The target is a GNAT family acetyltransferase.

Target sequence: MKFNMVENNVVLLRPLVRGDSPALLAAGSYPEIWSYMSTTIEDESDVHNFVENALSNKSLMKEYPFVIVDKLSGQIIGSTRFMDIDSKHQRLEIGTTWLTPSFWRTAVNTNCKYLLLTYCFEVLGLQRVQIKTDHDNLRSQKAIERIGATKEGVLRNHMIRKDGSTRHTVMYSITLQEWPKVKAHLEILLEME

Starting minibinder sequence: DPLTNVTLAEVLAEALKIARSPDDRADVVRVLAAFRERNGVPSDDAPLTRAHLKEIARNLRGVASKHGRDYGDYTDLIVALIRR

Structure prediction before any mutation:
Amino acid sequence: MKFNMVENNVVLLRPLVRGDSPALLAAGSYPEIWSYMSTTIEDESDVHNFVENALSNKSLMKEYPFVIVDKLSGQIIGSTRFMDIDSKHQRLEIGTTWLTPSFWRTAVNTNCKYLLLTYCFEVLGLQRVQIKTDHDNLRSQKAIERIGATKEGVLRNHMIRKDGSTRHTVMYSITLQEWPKVKAHLEILLEME
Amino acid sequence: DPLTNVTLAEVLAEALKIARSPDDRADVVRVLAAFRERNGVPSDDAPLTRAHLKEIARNLRGVASKHGRDYGDYTDLIVALIRR
């Protein structure tokens, strides 16, 4: 699979590069972003590790990391990734998604998902896109359900969190056959937002 | 601007299922009444256009923000009514 940037008049999703570290630190230095994530960005060491992990997984063809650019300001406001990329089975996950908190109450997430899902199903021709989130992360679950994804179940004892506690993971997906209905839903959401 | 099958009565009924406090409910009612007057909507049962629903969604996001509700709480009910 080859991946390209995606954009509209609201956001640009482009490949993450090493030079993005200062902007990612600025956007990500809010502890509430990281409450349910396996990593954190508090300082320069943290953002260095975040970026090197992303680029390492990209070099192994496991992941493809994007930065999210707000078109109005030109600022990097978060990141997202293609993960668990499987060319044989024509599927991937959208994950490691975060936004700086000032954009949580905006249409940015809907625009990002619309662009990425359109790219996945209509350009790449994928069979399946999945999204996973922590069972305790009700905000993320609500956001994924808003997109129109189908809840497939709960993966019990799926991960150990960074504090050592056990995480259950909620699995969501969109299939190729569902995409026309989900796309129509997203287009009405974007119209109303 | 195409007509929908959605009416102000339906938007109000759904929004009041979300708005529980007296102040939240009063603001929902006030915003929809002001919309109706401003746009010359002849009755609460008259079909609304997509442009009408977009304006209502924008106004109710203001109510959601004022009362500490999620950004999409009122928008999502409008989208659900359109999609039914």

Every structure and every effect on binding described here came from computation, not from measurement.

## Round 1: positions 38, 72 and 83

The binder received three mutations together: R to A at position 38, G to P at position 72 and R to L at position 83. Predicted binding worsened.

Position 38, in helix 2, made no lasting contact with the target in either form. In helix 4, G72 had grazed the target's R146, whereas P72 grazed R105. The binder's R83 had hydrogen-bonded to the backbone of the target's K181 and rested against A184, H185 and I188; the shorter leucine kept only H185 and I188. Elsewhere, the binder's D70 lost a salt bridge to the target's K142, while its D73 gained one to R146. Proline restricts the backbone and may have disturbed the neighbouring loop, but no single mutation could be blamed. The starting sequence remained the working design.

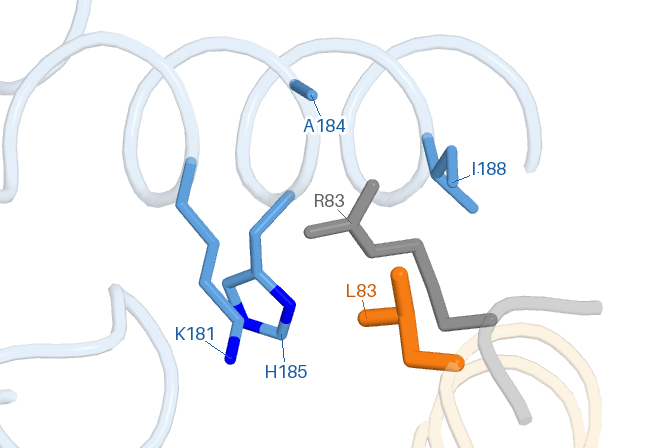
R to L at binder position 83, with the old side chain in gray, the new one in orange and target residues K181, A184, H185 and I188 in blue. Throughout, dashed lines are the polar contacts of just the one model drawn; the text follows the consensus of the predictions, so the two can differ.

## Round 2: positions 23, 54 and 59

D to A at position 23, K to R at position 54 and N to L at position 59 were together flagged for a large predicted gain in affinity.

Positions 23 and 59, in helices 2 and 3, had no consistent contact with the target before or after. In helix 3, K54 had only brushed the target's E191 and M192, but R54 lay against both and formed a salt bridge with E191. Arginine reaches slightly farther than lysine, and its flat guanidinium group pairs well with a carboxylate. That made it the likeliest source of the gain, although it was not tested alone. The binder's R69 also lost a backbone hydrogen bond to the target's R105. All three mutations entered the working design.

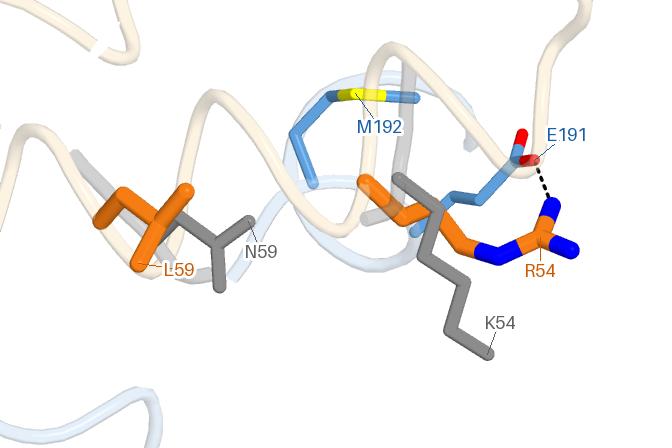
K to R at binder position 54 and N to L at position 59, with target residues E191 and M192.

## Round 3: position 50

R to S at position 50 amounted to a severe downgrade in predicted binding.

Like R54, the binder's R50 had reached from helix 3 to form a salt bridge with the target's E191. With serine there, the binder could not be placed reliably on the target, so there were no new contacts to interpret. Serine is short and uncharged, and the result suggested that R54 could not make up for the missing bridge. The working design kept R50.

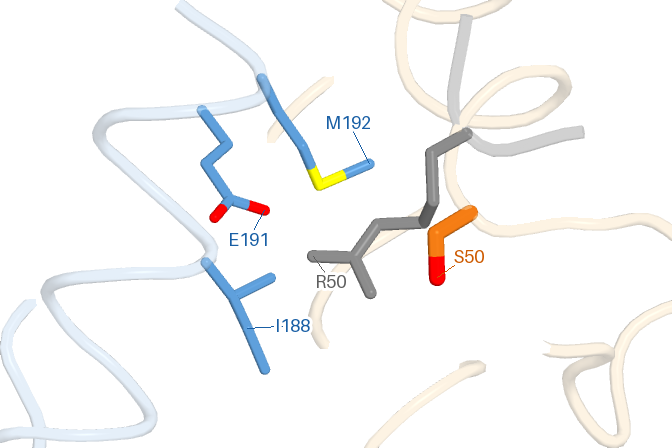
R to S at binder position 50, with target residues I188, E191 and M192.

## Round 4: position 53

With L to I at position 53, modelled binding worsened sharply.

Both side chains sat against the target's M192 from helix 3, and the binder's R50 even added close contact with the target's E191. The contacts therefore did not explain the loss. Isoleucine branches nearer the backbone than leucine and is somewhat less favourable in a helix, so shape may have mattered even with size and hydrophobicity preserved. The mutation was dropped.

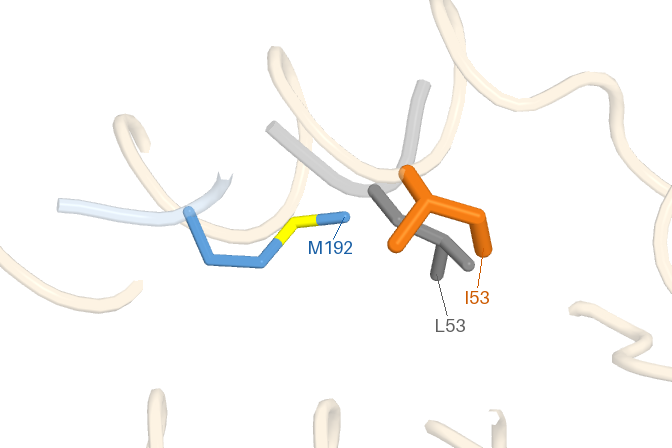
L to I at binder position 53, with target residue M192.

## Round 5: positions 53, 72 and 83

Introducing L to Y at position 53, G to D at position 72 and R to L at position 83 greatly decreased the binder's predicted affinity.

Y53 still met the target's M192, and D72 had the same marginal contact with the target's R146 as glycine. L83 again gave up the target's K181 and A184 while retaining H185 and I188. Given the sensitivity of position 53 in round 4, a bulky tyrosine there was a reasonable suspect, but the three effects could not be separated. None of these mutations was kept.

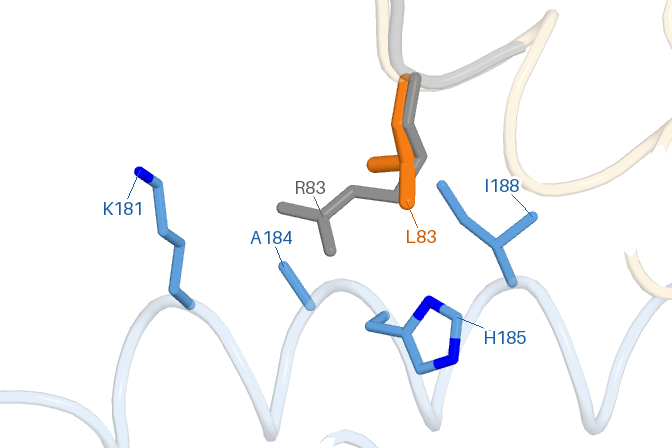
R to L at binder position 83, with target residues K181, A184, H185 and I188.

## Round 6: position 70

Applied to the working design, D to W at position 70 was predicted to be detrimental to binding.

D70, in the loop between helices 3 and 4, had leaned on the target's K142 and formed a salt bridge with R146. Tryptophan touched both residues but had no charge to offer them. The binder's Y71 gained hydrogen bonds to the target's E193 and the backbone of T106, apparently without making up the difference. This positively charged patch seemed to prefer a small acid to a large aromatic ring, and D70 stayed.

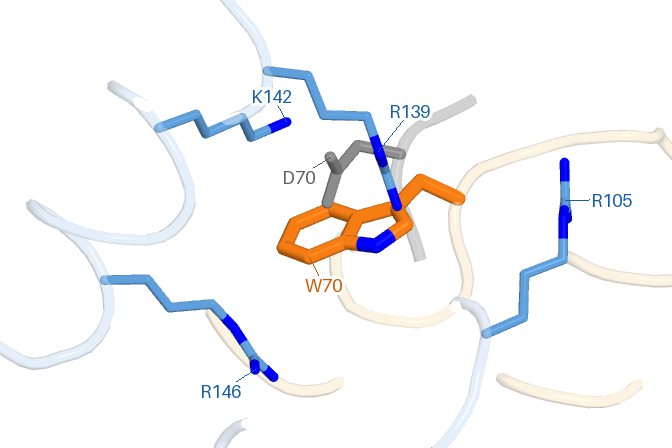
D to W at binder position 70, with target residues R105, R139, K142 and R146.

## Round 7: position 82

The next mutation was I to L at position 82, and its computed consequence was weaker binding.

From helix 4, I82 had nestled against the target's I188 and M192, whereas leucine only skimmed them. Moving the branch point probably drew the side chain's bulk away from this hydrophobic surface, where attraction depends on close fit. The working design retained I82.

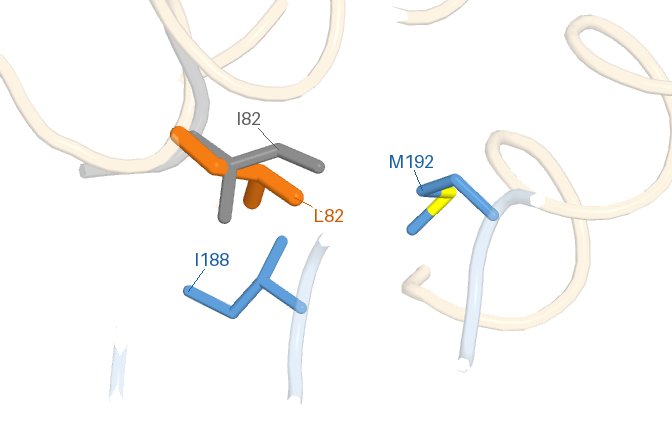
I to L at binder position 82, with target residues I188 and M192.

## Round 8: position 53

L to E at position 53 was flagged for a large loss of predicted affinity.

Glutamate still reached the target's M192, as leucine had, but the binder's I78 lost its own contact with that methionine. A carboxylate is costly to remove from water, and methionine offers no compensating charge, so the mutation probably unsettled the hydrophobic cluster around M192. Together with round 4, this suggested that position 53 needed both leucine's shape and its nonpolar character. L53 was retained.

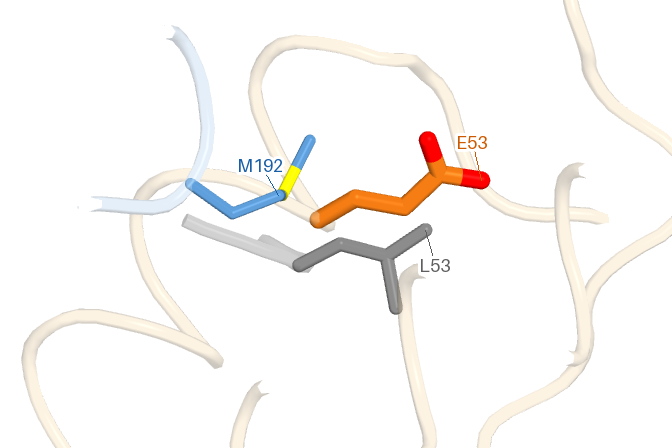
L to E at binder position 53, with target residue M192.

## Round 9: position 82

I to Y at position 82 was a major downgrade to modelled binding.

Isoleucine had engaged the target's I188 and M192, but tyrosine kept only I188, and the binder's I78 also came away from M192. The binder's R69 regained its backbone hydrogen bond to the target's R105 without rescuing the design. As with leucine in round 7, the likely problem was poor fit, here made worse by a large ring with a polar tip. The mutation was discarded.

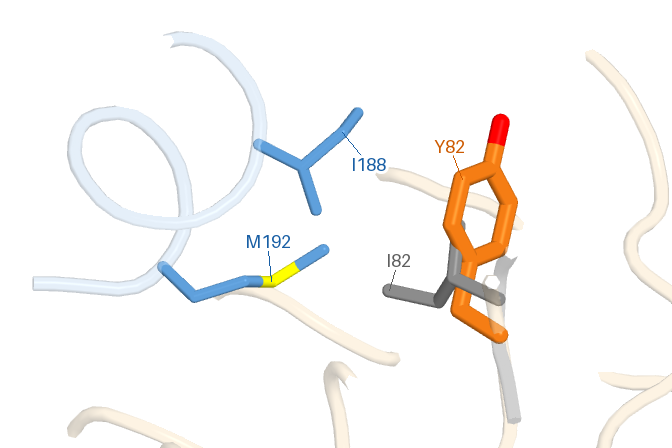
I to Y at binder position 82, with target residues I188 and M192.

## Round 10: positions 54, 76 and 82

With R to H at position 54, D to E at position 76 and I to F at position 82, predicted binding became much worse.

No trustworthy arrangement of the complex emerged, so only the old contacts offered clues. Histidine, shorter and mostly neutral, was unlikely to reproduce the salt bridge from R54 to the target's E191. Glutamate kept the charge of D76, in helix 4, but its extra length could have misaligned the bridge to the target's R146. Phenylalanine put a ring where isoleucine had fitted the target's I188 and M192. Any of these could have contributed, and the working design was unchanged.

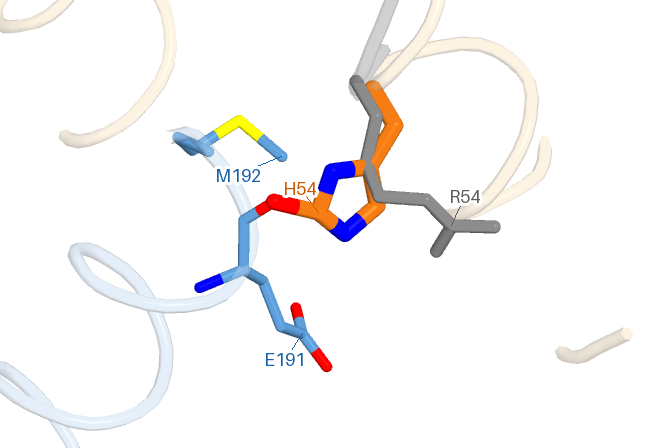
R to H at binder position 54, with target residues E191 and M192.

## Round 11: position 83

Introducing R to M at position 83 increased the binder's predicted affinity.

Methionine gave up arginine's hydrogen bond to the backbone of the target's K181 but preserved the contacts with A184, H185 and I188. This suggested that the site mainly valued a long, flexible, nonpolar chain, which methionine supplied without a charge to keep solvated. Branched leucine had missed A184 in rounds 1 and 5, although the accompanying mutations prevented a clean comparison. M83 joined the working design.

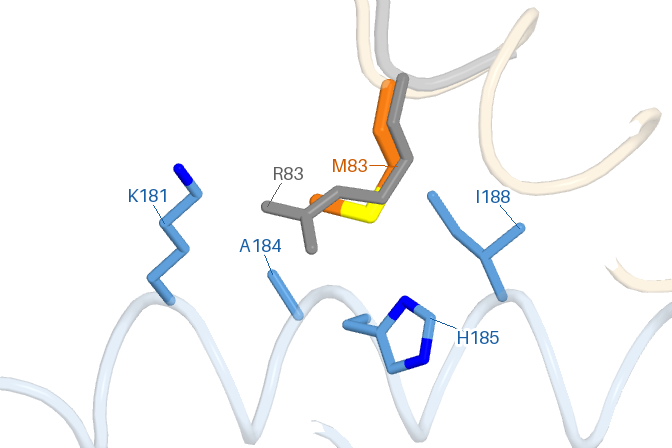
R to M at binder position 83, with target residues K181, A184, H185 and I188.

## Round 12: position 65

S to I at position 65 was predicted to benefit binding.

In helix 3, S65 had made no persistent contact with the target, and isoleucine added only a glancing one with the target's R105. So light a touch hardly explained the gain. The larger side chain may have covered part of the arginine's hydrocarbon stem or steadied the binder near its loop. I65 was carried forward.

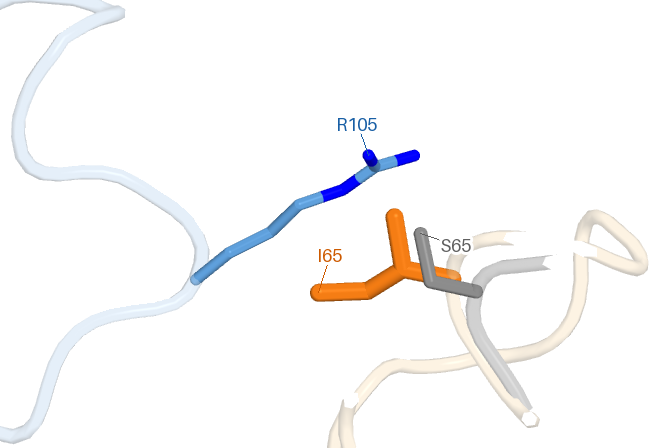
S to I at binder position 65, with target residue R105.

## Round 13: positions 53, 54 and 83

This round combined L to F at position 53, R to E at position 54 and M to F at position 83. Computed binding deteriorated greatly.

The complex could not be modelled with confidence. R54 had paired with the target's E191, so glutamate would be expected to turn attraction into repulsion. Rigid rings also replaced the leucine beside the target's M192 and the flexible methionine along its A184, H185 and I188. Each was a plausible cause, and all three mutations were left behind.

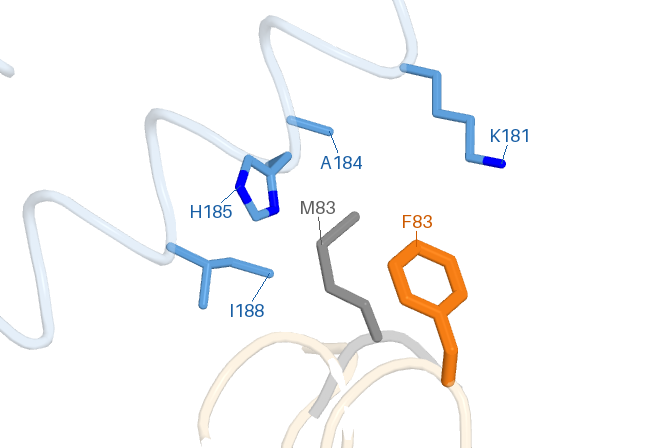
M to F at binder position 83, with the variant superimposed on the earlier design's pose beside target residues K181, A184, H185 and I188.

## Round 14: positions 65, 70 and 72

I to Y at position 65, D to Q at position 70 and G to D at position 72 were together flagged for a steep fall in predicted affinity.

Y65 made fuller contact with the target's R105 than isoleucine had, and the binder's R69 gained a backbone hydrogen bond to it. However, neutral Q70 lost aspartate's contact with the target's K142 and its salt bridge to R146, merely brushing R105 and R139. D72, like glycine, only grazed the target's R146. The binder's Y71 traded the target's R105 for K142 and lost its hydrogen bond to E193. The missing bridge fitted the lesson of round 6, but the rearranged loop contacts could also have mattered. The working design stayed as it was.

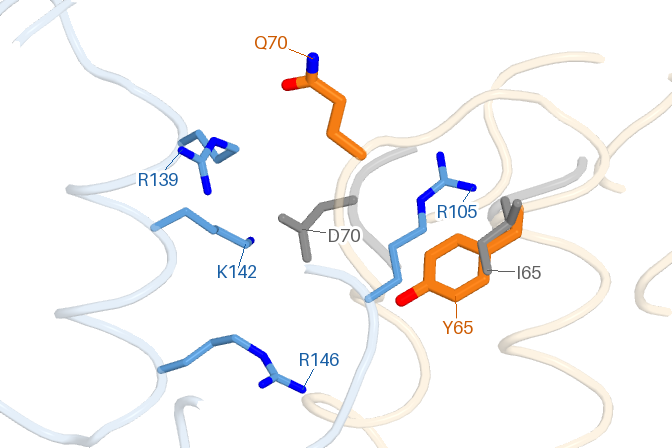
D to Q at binder position 70 and I to Y at position 65, with target residues R105, R139, K142 and R146.

## Round 15: position 79

V to L at position 79 was a large downgrade to predicted binding.

In helix 4, V79 had fitted against the target's I188, L189 and M192. Leucine kept I188 and L189 but exchanged M192 for H185, while the binder's M83 lost the target's A184 and H185. One extra carbon was apparently too much for this space and may have pushed the end of the helix out of position. V79 was kept.

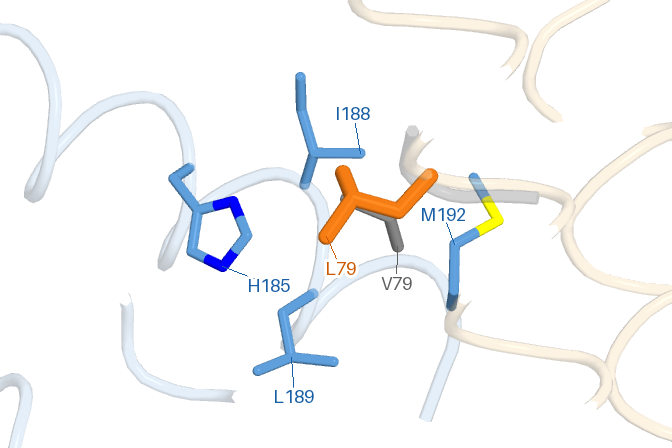
V to L at binder position 79, with target residues H185, I188, L189 and M192.

## The resulting design

The best design overall was: DPLTNVTLAEVLAEALKIARSPADRADVVRVLAAFRERNGVPSDDAPLTRAHLREIARLLRGVAIKHGRDYGDYTDLIVALIMR

It carried D to A at position 23, K to R at position 54, N to L at position 59, S to I at position 65 and R to M at position 83. Its interface was modelled with confidence, and its predicted binding was far better than that of the starting design.

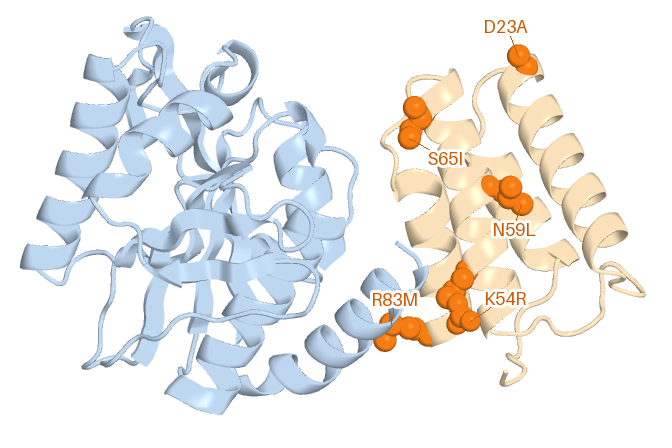
The whole final complex, with the target in pale blue, the binder in pale orange and the side chains that differ from the start as orange spheres.

## What this target wants

The predictions favoured a closely fitted, nonpolar cradle for the target's M192 and nearby I188, built from the binder's L53, A57, T75, I78, V79 and I82. Exact shape appeared to matter, since even conservative swaps at positions 53, 79 and 82 weakened predicted binding. Beside this core, methionine was preferred to arginine at binder position 83, and near the loop isoleucine was preferred to serine at position 65.

Around the core, the predictions favoured complementary charges: arginines at binder positions 50 and 54 for the target's E191, and aspartates at 70, 73 and 76 for its K142 and R146. The binder's R61 and Y71 added hydrogen bonds, although they, like D73, were never varied. The changes to avoid, by these predictions, were removing the salt bridges, placing charge or aromatic bulk in the cradle, and treating similar hydrophobic side chains as interchangeable.